The target is a beta-galactosidase C-terminal domain-containing protein from Planctomycetota.

Target sequence: MIEEGTWAWLEIGESDLFAGPLPESVACSAFANRELYLVLANYGQAPASVETSGKYVPVAEPSAAGATRWDLEARSLRILRRCDV

Starting antibody Fv, with VH and VL each numbered sequentially: VH: DVQLQESGPSLVKPSQTLSLTCSVTGDSRKKKSVSWIRKFPGNRLEYMGFVYAEGLALYNPSLKSRISITRDTSKNQYYLDLNSVTTEDTATYYCANDSLYYWGQGTLVTVSA VL: DIVLTQSPATLSVTPGNSVSLSCRASQSIYDYLHWYQQKSHESPRLLIKYASESVSGIPSRFSGSGSGTDFTLSINSVETEDFGMYFCQQSTQLPRTFGGGTKLEIK

Predicted complex (target, then binder):
């Protein structure tokens, strides 16, 4: 569920939302209101992996266990909700 | 490793804005997320909100109309502004990192006429 | 908001004995429960994260257990430096909330 909030386009290599720099082919948009959501997009032709500093669940799988590692297929995106705010 | 230090006035009059600064030093990563927490007399802790290094802020809904958390990345400083204070805002104010692992020493702010 | 209820409010113990501190959540918070110690004139110190995960630099006599709504912090063989306040804190949703605390004091 996305509600009115602050929208930001993150400058990847300088954010502590991630454990390290994002792969060059991956971009992140963040949206926050009562919760934090990340939109991770892999623009590349190869799979990429991202490590987040906190735990998230996919919005499509709200009952999933929180995780910090996120695999992105080529030319795909994932929408994540932070579950350990 | 990471050190946080709160600074600002210890006395604020009712109806004024409480303004505090968190200075972050130490190494690791250039941009940090900072949280603000306060402890009232009687040992009740309240999470106030945080700001990510990119300026994205999330606030406790109970404070949302009065609170602003901002940052200056060139100075590695984070700011808390709480508007329209009353004596019920008297508390020790702490800044901390996102995971609440590193904490400042805290600063007591008294709201009194 | 998620309410965390800590019990007992005060726990008196002779050094060397073991104690357990309780934290109960008003709804399931899975394992997103963290424990802090705060001694007089000090800042809170993180002891246990995610209900049972150890934290670097924290003595092994501190351990945590539980999930869902009922959580326990255990201190095996309490030492004199352990006296002070203990708080639980949840991170499943904003606002993050803290329990009211348990004071651990010398018997």
């Amino acid at each position: 569920m996305i509600e009115e909030g602050t929208w930001a386009w993150l400058e990847i290599g300088e954010s502590d939302l991630f454990a390290g720099p994002l792969p060059e082919s991956v971009a992140c948009s963040a949206f926050a209101n009562r919760e934090l959501y990340l939109v991770l997009a892999n623009y590349g032709q190869a799979p990429a992996s991202v490590e987040t500093s906190g735990k998230y669940v996919p919005v499509a799988e709200p009952s999933a266990a929180g995780a910090t590692r996120w695999d992105l297929e080529a030319r795909s995106l994932r929408i994540l909700r932070r579950c350990d705010v | 490793d990471v050190q946080l230090q709160e600074s600002g006035p210890s006395l604020v009059k009712p109806s004024q804005t409480l303004s505090l600064t968190c200075s972050v030093t130490g190494d690791s990563r250039k941009k940090k997320s900072v949280s603000w927490i306060r402890k009232f007399p009687g040992n009740r802790l309240e999470y106030m909100g945080f700001v990510y290094a990119e300026g994205l802020a999330l606030y406790n809904p109970s404070l949302k109309s009065r609170i602003s958390i901002t940052r200056d990345t060139s100075k590695n400083q984070y700011y808390l502004d709480l508007n329209s204070v009353t004596t019920e805002d008297t508390a020790t104010y702490y800044c901390a990192n996102d995971s609440l692992y590193y904490w400042g020493q805290g600063t007591l702010v008294t709201v009194s006429a | 908001d998620i309410v965390l209820t800590q019990s007992p409010a005060t726990l008196s113990v002779t050094p060397g004995n073991s104690v357990s501190l309780s934290c109960r959540a008003s709804q399931s918070i899975y394992d997103y429960l963290h424990w802090y110690q705060q001694k007089s004139h000090e800042s809170p110190r993180l002891l246990i994260k995610y209900a049972s995960e150890s934290v670097s630099g924290i003595p092994s006599r501190f351990s945590g257990s539980g999930s869902g709504t009922d959580f326990t912090l255990s201190i095996n063989s309490v030492e004199t430096e352990d006296f002070g306040m203990y708080f639980c804190q949840q991170s499943t949703q904003l606002p993050r909330t803290f329990g009211g605390g348990t004071k651990l004091e010398i018997k």

All structures and outcomes here are computed predictions, untested by experiment.

What happens with VH S33Y and D98T, in CDR-H1 and CDR-H3? The starting design has no reliable placement on the target, so neither old residue has a known partner.

Result: The mutant ranks lower, and the start remains the working design. Its placement is also uncertain, so contacts offer no explanation.

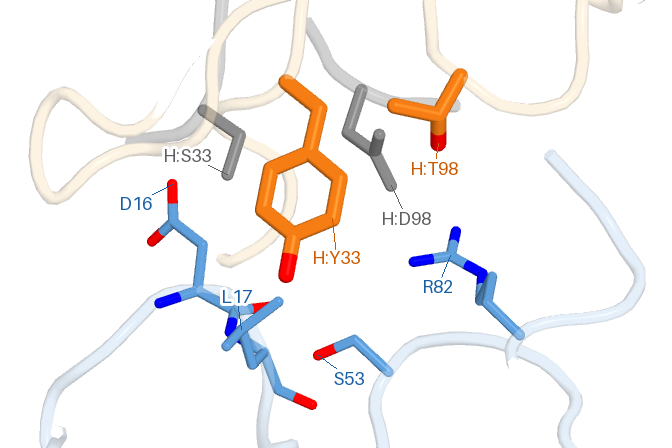
VH S33Y and D98T with target D16, L17, S53 and R82; old side chains are gray, new ones orange and target residues blue. Throughout, dashed lines are the polar contacts of just the one model drawn; some don't hold up in repeat predictions, and the text doesn't count them.

What about VH R29Y with VL E53S, removing two charges whose partners are likewise unknown?

Result: The ranking is about level, and neither mutation is kept. The antibody still finds no definite site.

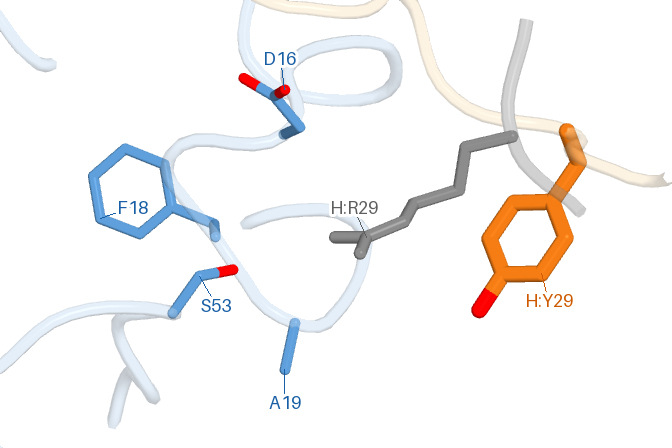
VH R29Y with target D16, F18, A19 and S53.

How do VH L56Y and VL P95T fare, again with no contacts to go on?

Result: This pair scores below the working design and is dropped. Docking stays unresolved, leaving the cause open.

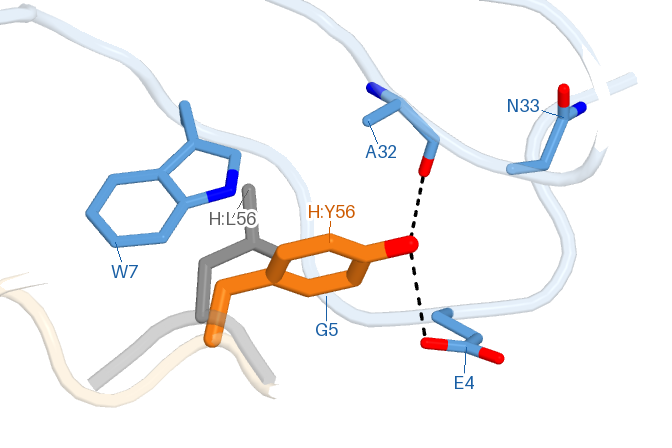
VH L56Y with target E4, G5, W7, A32 and N33.

What follows from VH R29K, which keeps a positive charge, and VH G55D, which adds a negative one? Neither old residue has an established contact.

Result: The mutant ranks far higher and becomes the working design. It now has a defined pose, yet VH K29 holds no target residue and VH D55 only grazes target T6. The pair may act through loop shape, but these contacts cannot explain so large a gain.

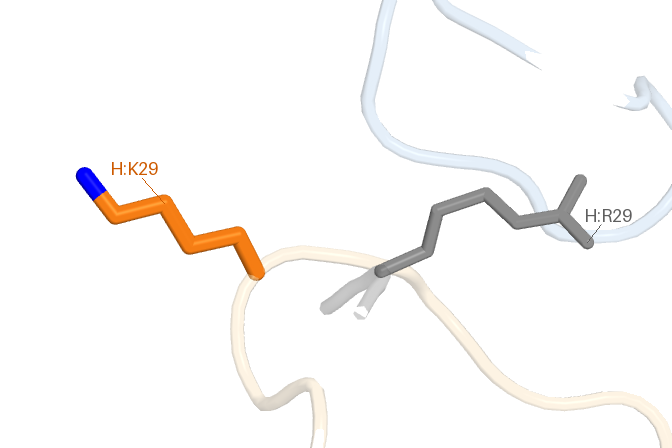
VH R29K, with no target residue near enough to show.

What do VH A57L and L100I do, at two positions with no lasting target contact?

Result: They are expected to reduce affinity greatly and are set aside. The defined pose disappears, for no reason evident in the old contacts.

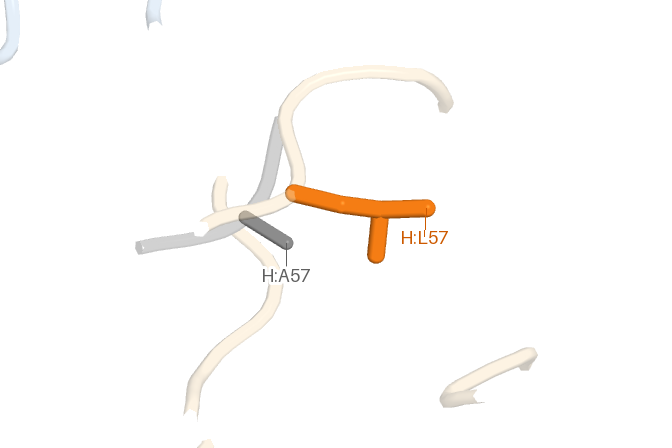
VH A57L, with no target residue near enough to show.

And if VH A57L and L100I come with VH L58F? The old VH L58 rests against target A32.

Result: The trio scores above the working design and replaces it. VH F58 and VL L94 meet target N33, while VH L57 lies against target T6 and hydrogen-bonds to it through its own backbone. VH I100 stays out of contact. VH L56 leaves target T6, and VH D98 loses a salt bridge to target R82. Only VH L58F separates this mutant from the previous one, so it makes the difference in this background, perhaps because its flat ring seats well against the target loop.

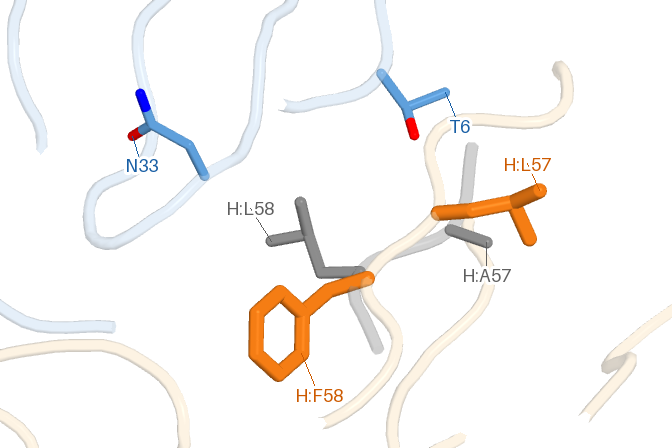
VH L58F and A57L with target T6 and N33.

What if CDR-L1 trades two tyrosines, through VL Y30R and Y32V? VL Y30 has no regular partner, while VL Y32 leans on target C83 and D84.

Result: The mutant is predicted to bind better and becomes the working design. VL R30 hydrogen-bonds to the backbone of target C83, and VL V32 still touches target D84. A positive charge plausibly suits this acidic end of the target, though the two mutations' shares are unknown.

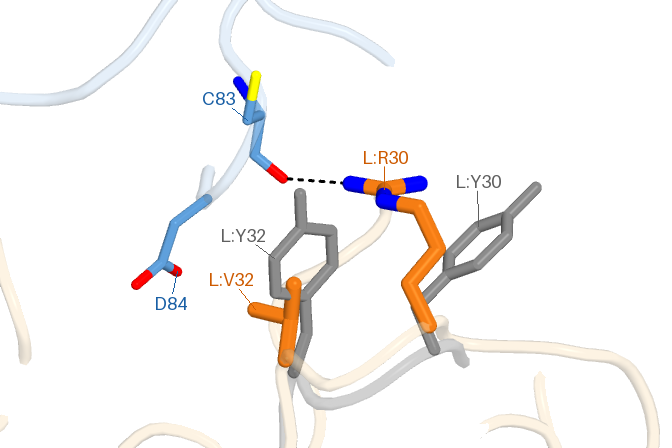
VL Y32V and Y30R with target C83 and D84.

How does the site take the larger rings of VH F58W and D98Y? VH F58 now only brushes target N33, and VH D98 sits near another acid, target D16.

Result: The mutant ranks lower and is dropped. VH W58 contacts target A32 and N33, and VH Y98 reaches target V85. However, VH F50 leaves target A32, and hydrogen bonds vanish between VH Y52 and target R82 and between VL S91 and target D84. The added bulk may displace these neighbors.

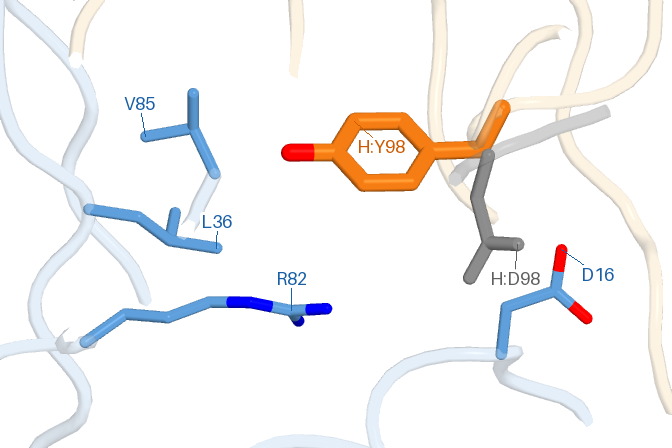
VH D98Y with target D16, L36, R82 and V85.

What about reversing that charge near target D16 with VH D98R, alongside VH S99G at a noncontacting position?

Result: Binding is predicted to be worse, so the working design stands. Neither new residue engages the target. VH E54 gains hydrogen bonds to the backbone of target W9, L10 and E11, but VH Y52 loses its bond to target R82, which may matter more.

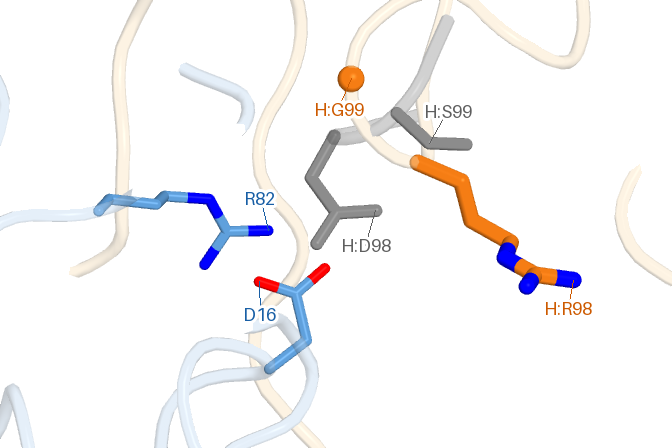
VH D98R and S99G with target D16 and R82.

Where do VH F50Y and VL S91R lead? VH F50 touches target A32, while VL S91 hydrogen-bonds to target D84 and pairs backbones with target V85.

Result: The mutant scores far below the working design. VL R91 keeps the backbone pairing and forms a salt bridge with target D84, and VL E53 gains another with target K55, but VH Y50 loses target A32. Its hydroxyl may suit that nonpolar spot poorly, though the contacts hardly explain the size of the drop.

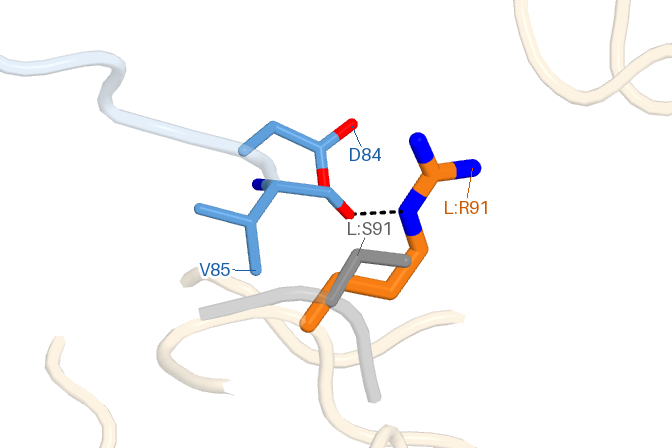
VL S91R with target D84 and V85.

What comes of VH L56G and L57F? VH L56 now nestles among target A8, A30, F31 and A32, and VH L57 holds target T6.

Result: The pair is expected to reduce affinity sharply. VH G56 loses the whole patch, and VH F57 gives up target T6 to skim target A32. The contact of VH F50 and the VL S91 bond to target D84 also go. Uncovering the hydrophobic strands probably contributes.

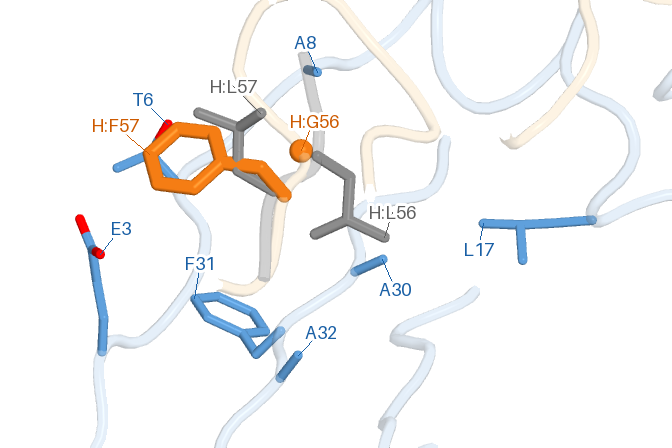
VH L56G and L57F with target T6, A8, A30, F31 and A32.

How about two leucines, VH F50L and VL P95L? VH F50 lies on target A32, and VL P95 has no steady partner.

Result: This mutant ranks lower. Neither leucine holds the target, and although VH Y52 and E54 gain contacts, VL Y50 and S91 both lose hydrogen bonds to target D84. Since tyrosine also loses target A32, phenylalanine may fit VH position 50 particularly well.

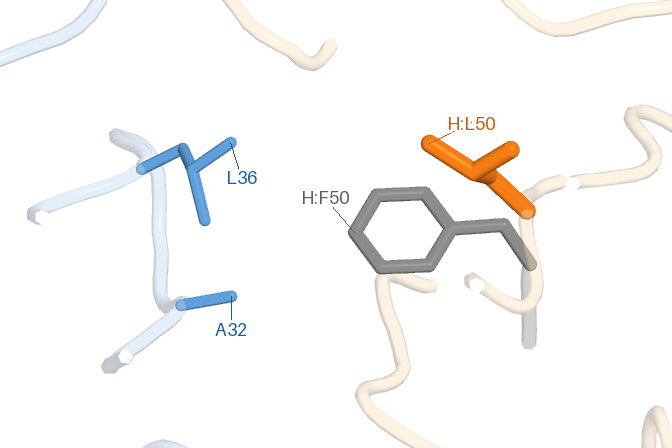
VH F50L with target A32 and L36.

What is the effect of VH K32Y, VH S33H and VL V32K? VH K32 grazes target D16, VH S33 hydrogen-bonds to it through backbone and side chain, and VL V32 touches target D84.

Result: The mutant is predicted to bind much worse. VH Y32 is out of contact, and VH H33 still bonds to target D16, but no longer through its backbone. VL K32 shifts to target C83, which VL R30 releases, and VH F50 leaves target A32. Larger side chains may unsettle both loops.

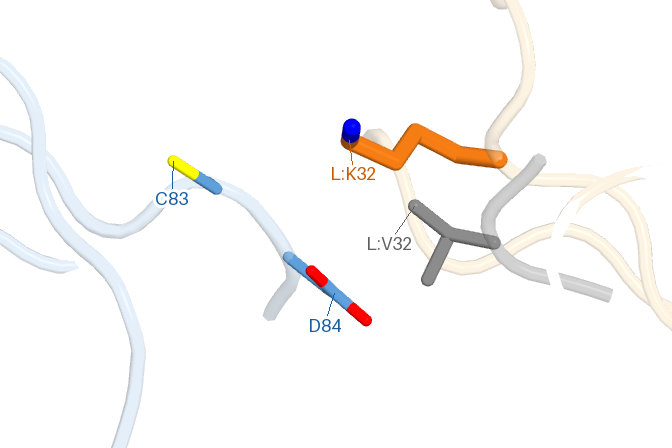
VL V32K with target C83 and D84.

What happens with VH L56R and VL S91P? The leucine covers the hydrophobic patch around target F31, and the serine bonds to target D84 and V85.

Result: The mutant ranks far lower and can no longer be placed reliably. Arginine brings charge to a nonpolar surface, and proline lacks both a hydroxyl and a backbone NH, so either could be responsible.

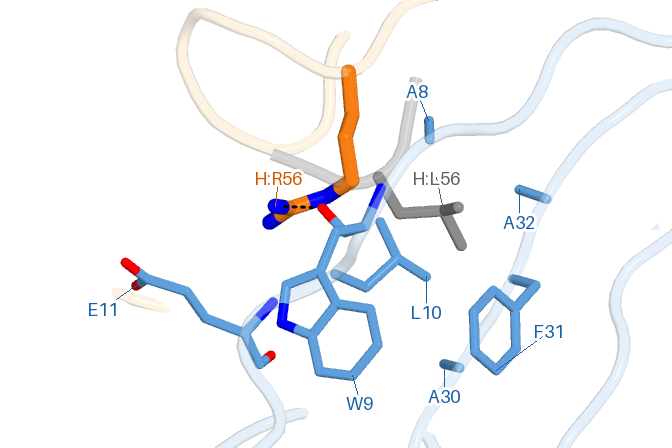
VH L56R with target A8, W9, L10, A30, F31 and A32.

How do VH D98R and S99G behave alongside VL L94Y? VH D98 neighbors target D16, VH S99 has no partner, and VL L94 touches target N33, R34 and V85.

Result: The trio scores below the working design, as the pair did. VL Y94 keeps target R34 and V85 and trades N33 for E35. VH R98 approaches target R82, while VH Y52 and S33 lose their hydrogen bonds to the target. Repulsion may contribute here, but the lost VH Y52 bond is common to every mutant of VH D98 with a defined pose.

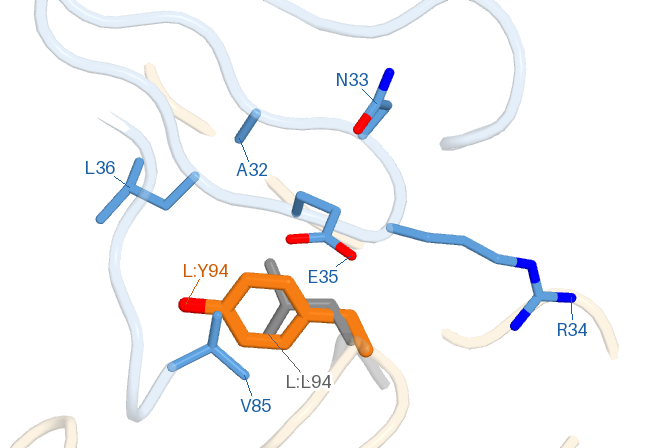
VL L94Y with target N33, R34, E35 and V85.

What if VH L56R joins VL L94K? The old leucines lie on the target's F31 patch and its N33–R34 loop, respectively.

Result: A large reduction in affinity is expected, and no dependable pose remains. Burying charges where leucines sat is a likely cost.

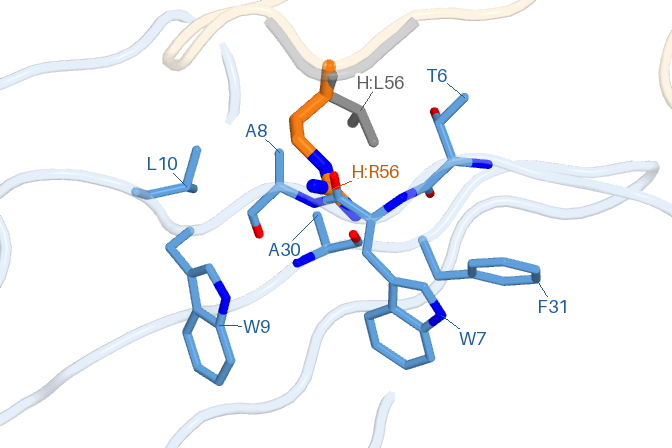
VH L56R with target T6, A8, W9, A30 and F31.

What about replacing two serines, with VH S33H and VL S91M? They hydrogen-bond to target D16 and D84, respectively.

Result: The mutant scores far below the working design. VH H33 scarcely reaches target D16, and VL M91 keeps target V85 but loses D84. Small hydroxyl side chains seem to fit beside these aspartates better than bulky ones.

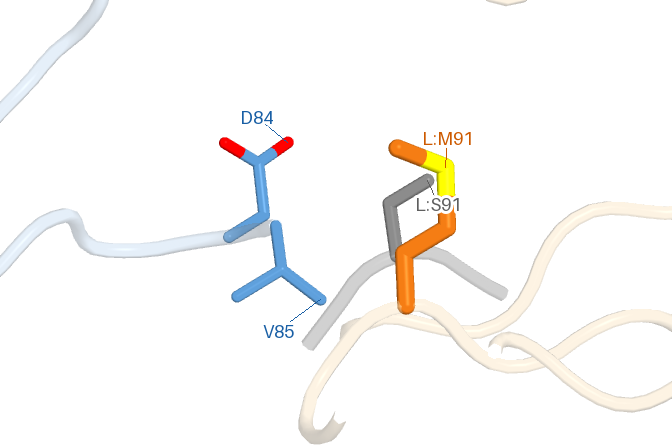
VL S91M with target D84 and V85.

How do VH L56P, VL V32I and VL L94A fare? The old residues touch the target's F31 patch, its D84, and its N33, R34 and V85, respectively.

Result: The mutant is predicted to bind far worse, and its placement becomes uncertain. Proline may distort CDR-H2 and alanine offers less packing surface, but no single mutation can be blamed.

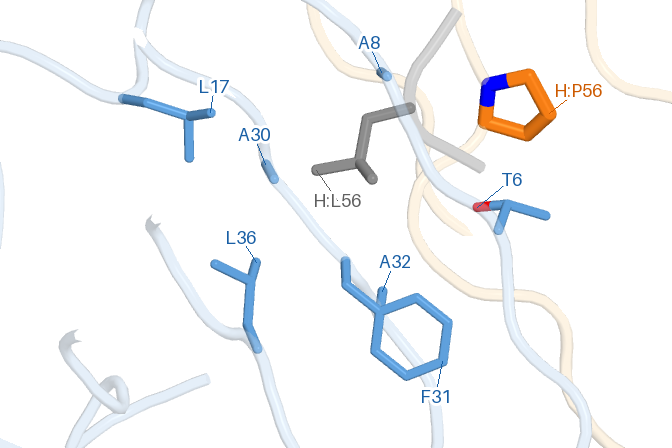
VH L56P with target A8, A30, F31 and A32.

The best design overall carries VH R29K, G55D, A57L, L58F and L100I with VL Y30R and Y32V. It ranks far higher than the start, and its interface is modelled with moderate confidence.

Final sequence: VH: DVQLQESGPSLVKPSQTLSLTCSVTGDSKKKKSVSWIRKFPGNRLEYMGFVYAEDLLFYNPSLKSRISITRDTSKNQYYLDLNSVTTEDTATYYCANDSIYYWGQGTLVTVSA VL: DIVLTQSPATLSVTPGNSVSLSCRASQSIRDVLHWYQQKSHESPRLLIKYASESVSGIPSRFSGSGSGTDFTLSINSVETEDFGMYFCQQSTQLPRTFGGGTKLEIK

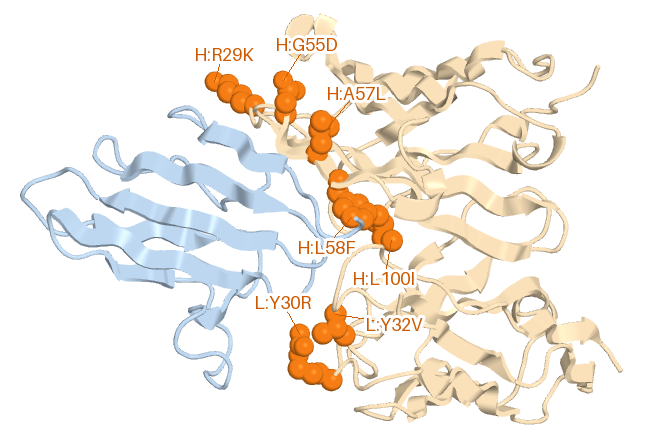
The final complex, with the target pale blue, the binder pale orange and side chains that differ from the start as orange spheres.

The predictions favor hydrophobic side chains over the target's strands: VH L56 on target A8, A30, F31 and A32, VH F50 on target A32, and VH L57 on target T6, accompanied by phenylalanine at VH position 58. VL L94 extends this packing to target N33, R34 and V85.

At the acidic loops they favor small hydrogen-bond donors, VH S33 for target D16 and VL S91 for target D84. Positive side chains lie nearby, with VH K30 and K31 along the target's E11–F18 loop and VL R30 and R96 bonding to the backbone of its tail. Tyrosines add hydrogen bonds from VH Y52 to target R82 and from VL Y50 to target D84.

Because the mutations come in groups, single-position lessons remain inferences. Still, the predictions disfavor arginine, glycine or proline at VH position 56, bulkier replacements for the two serines, and changes at VH F50 or D98, despite the latter's acidic neighbor. They favor preserving this network over adding contacts, even salt bridges, that come at its expense.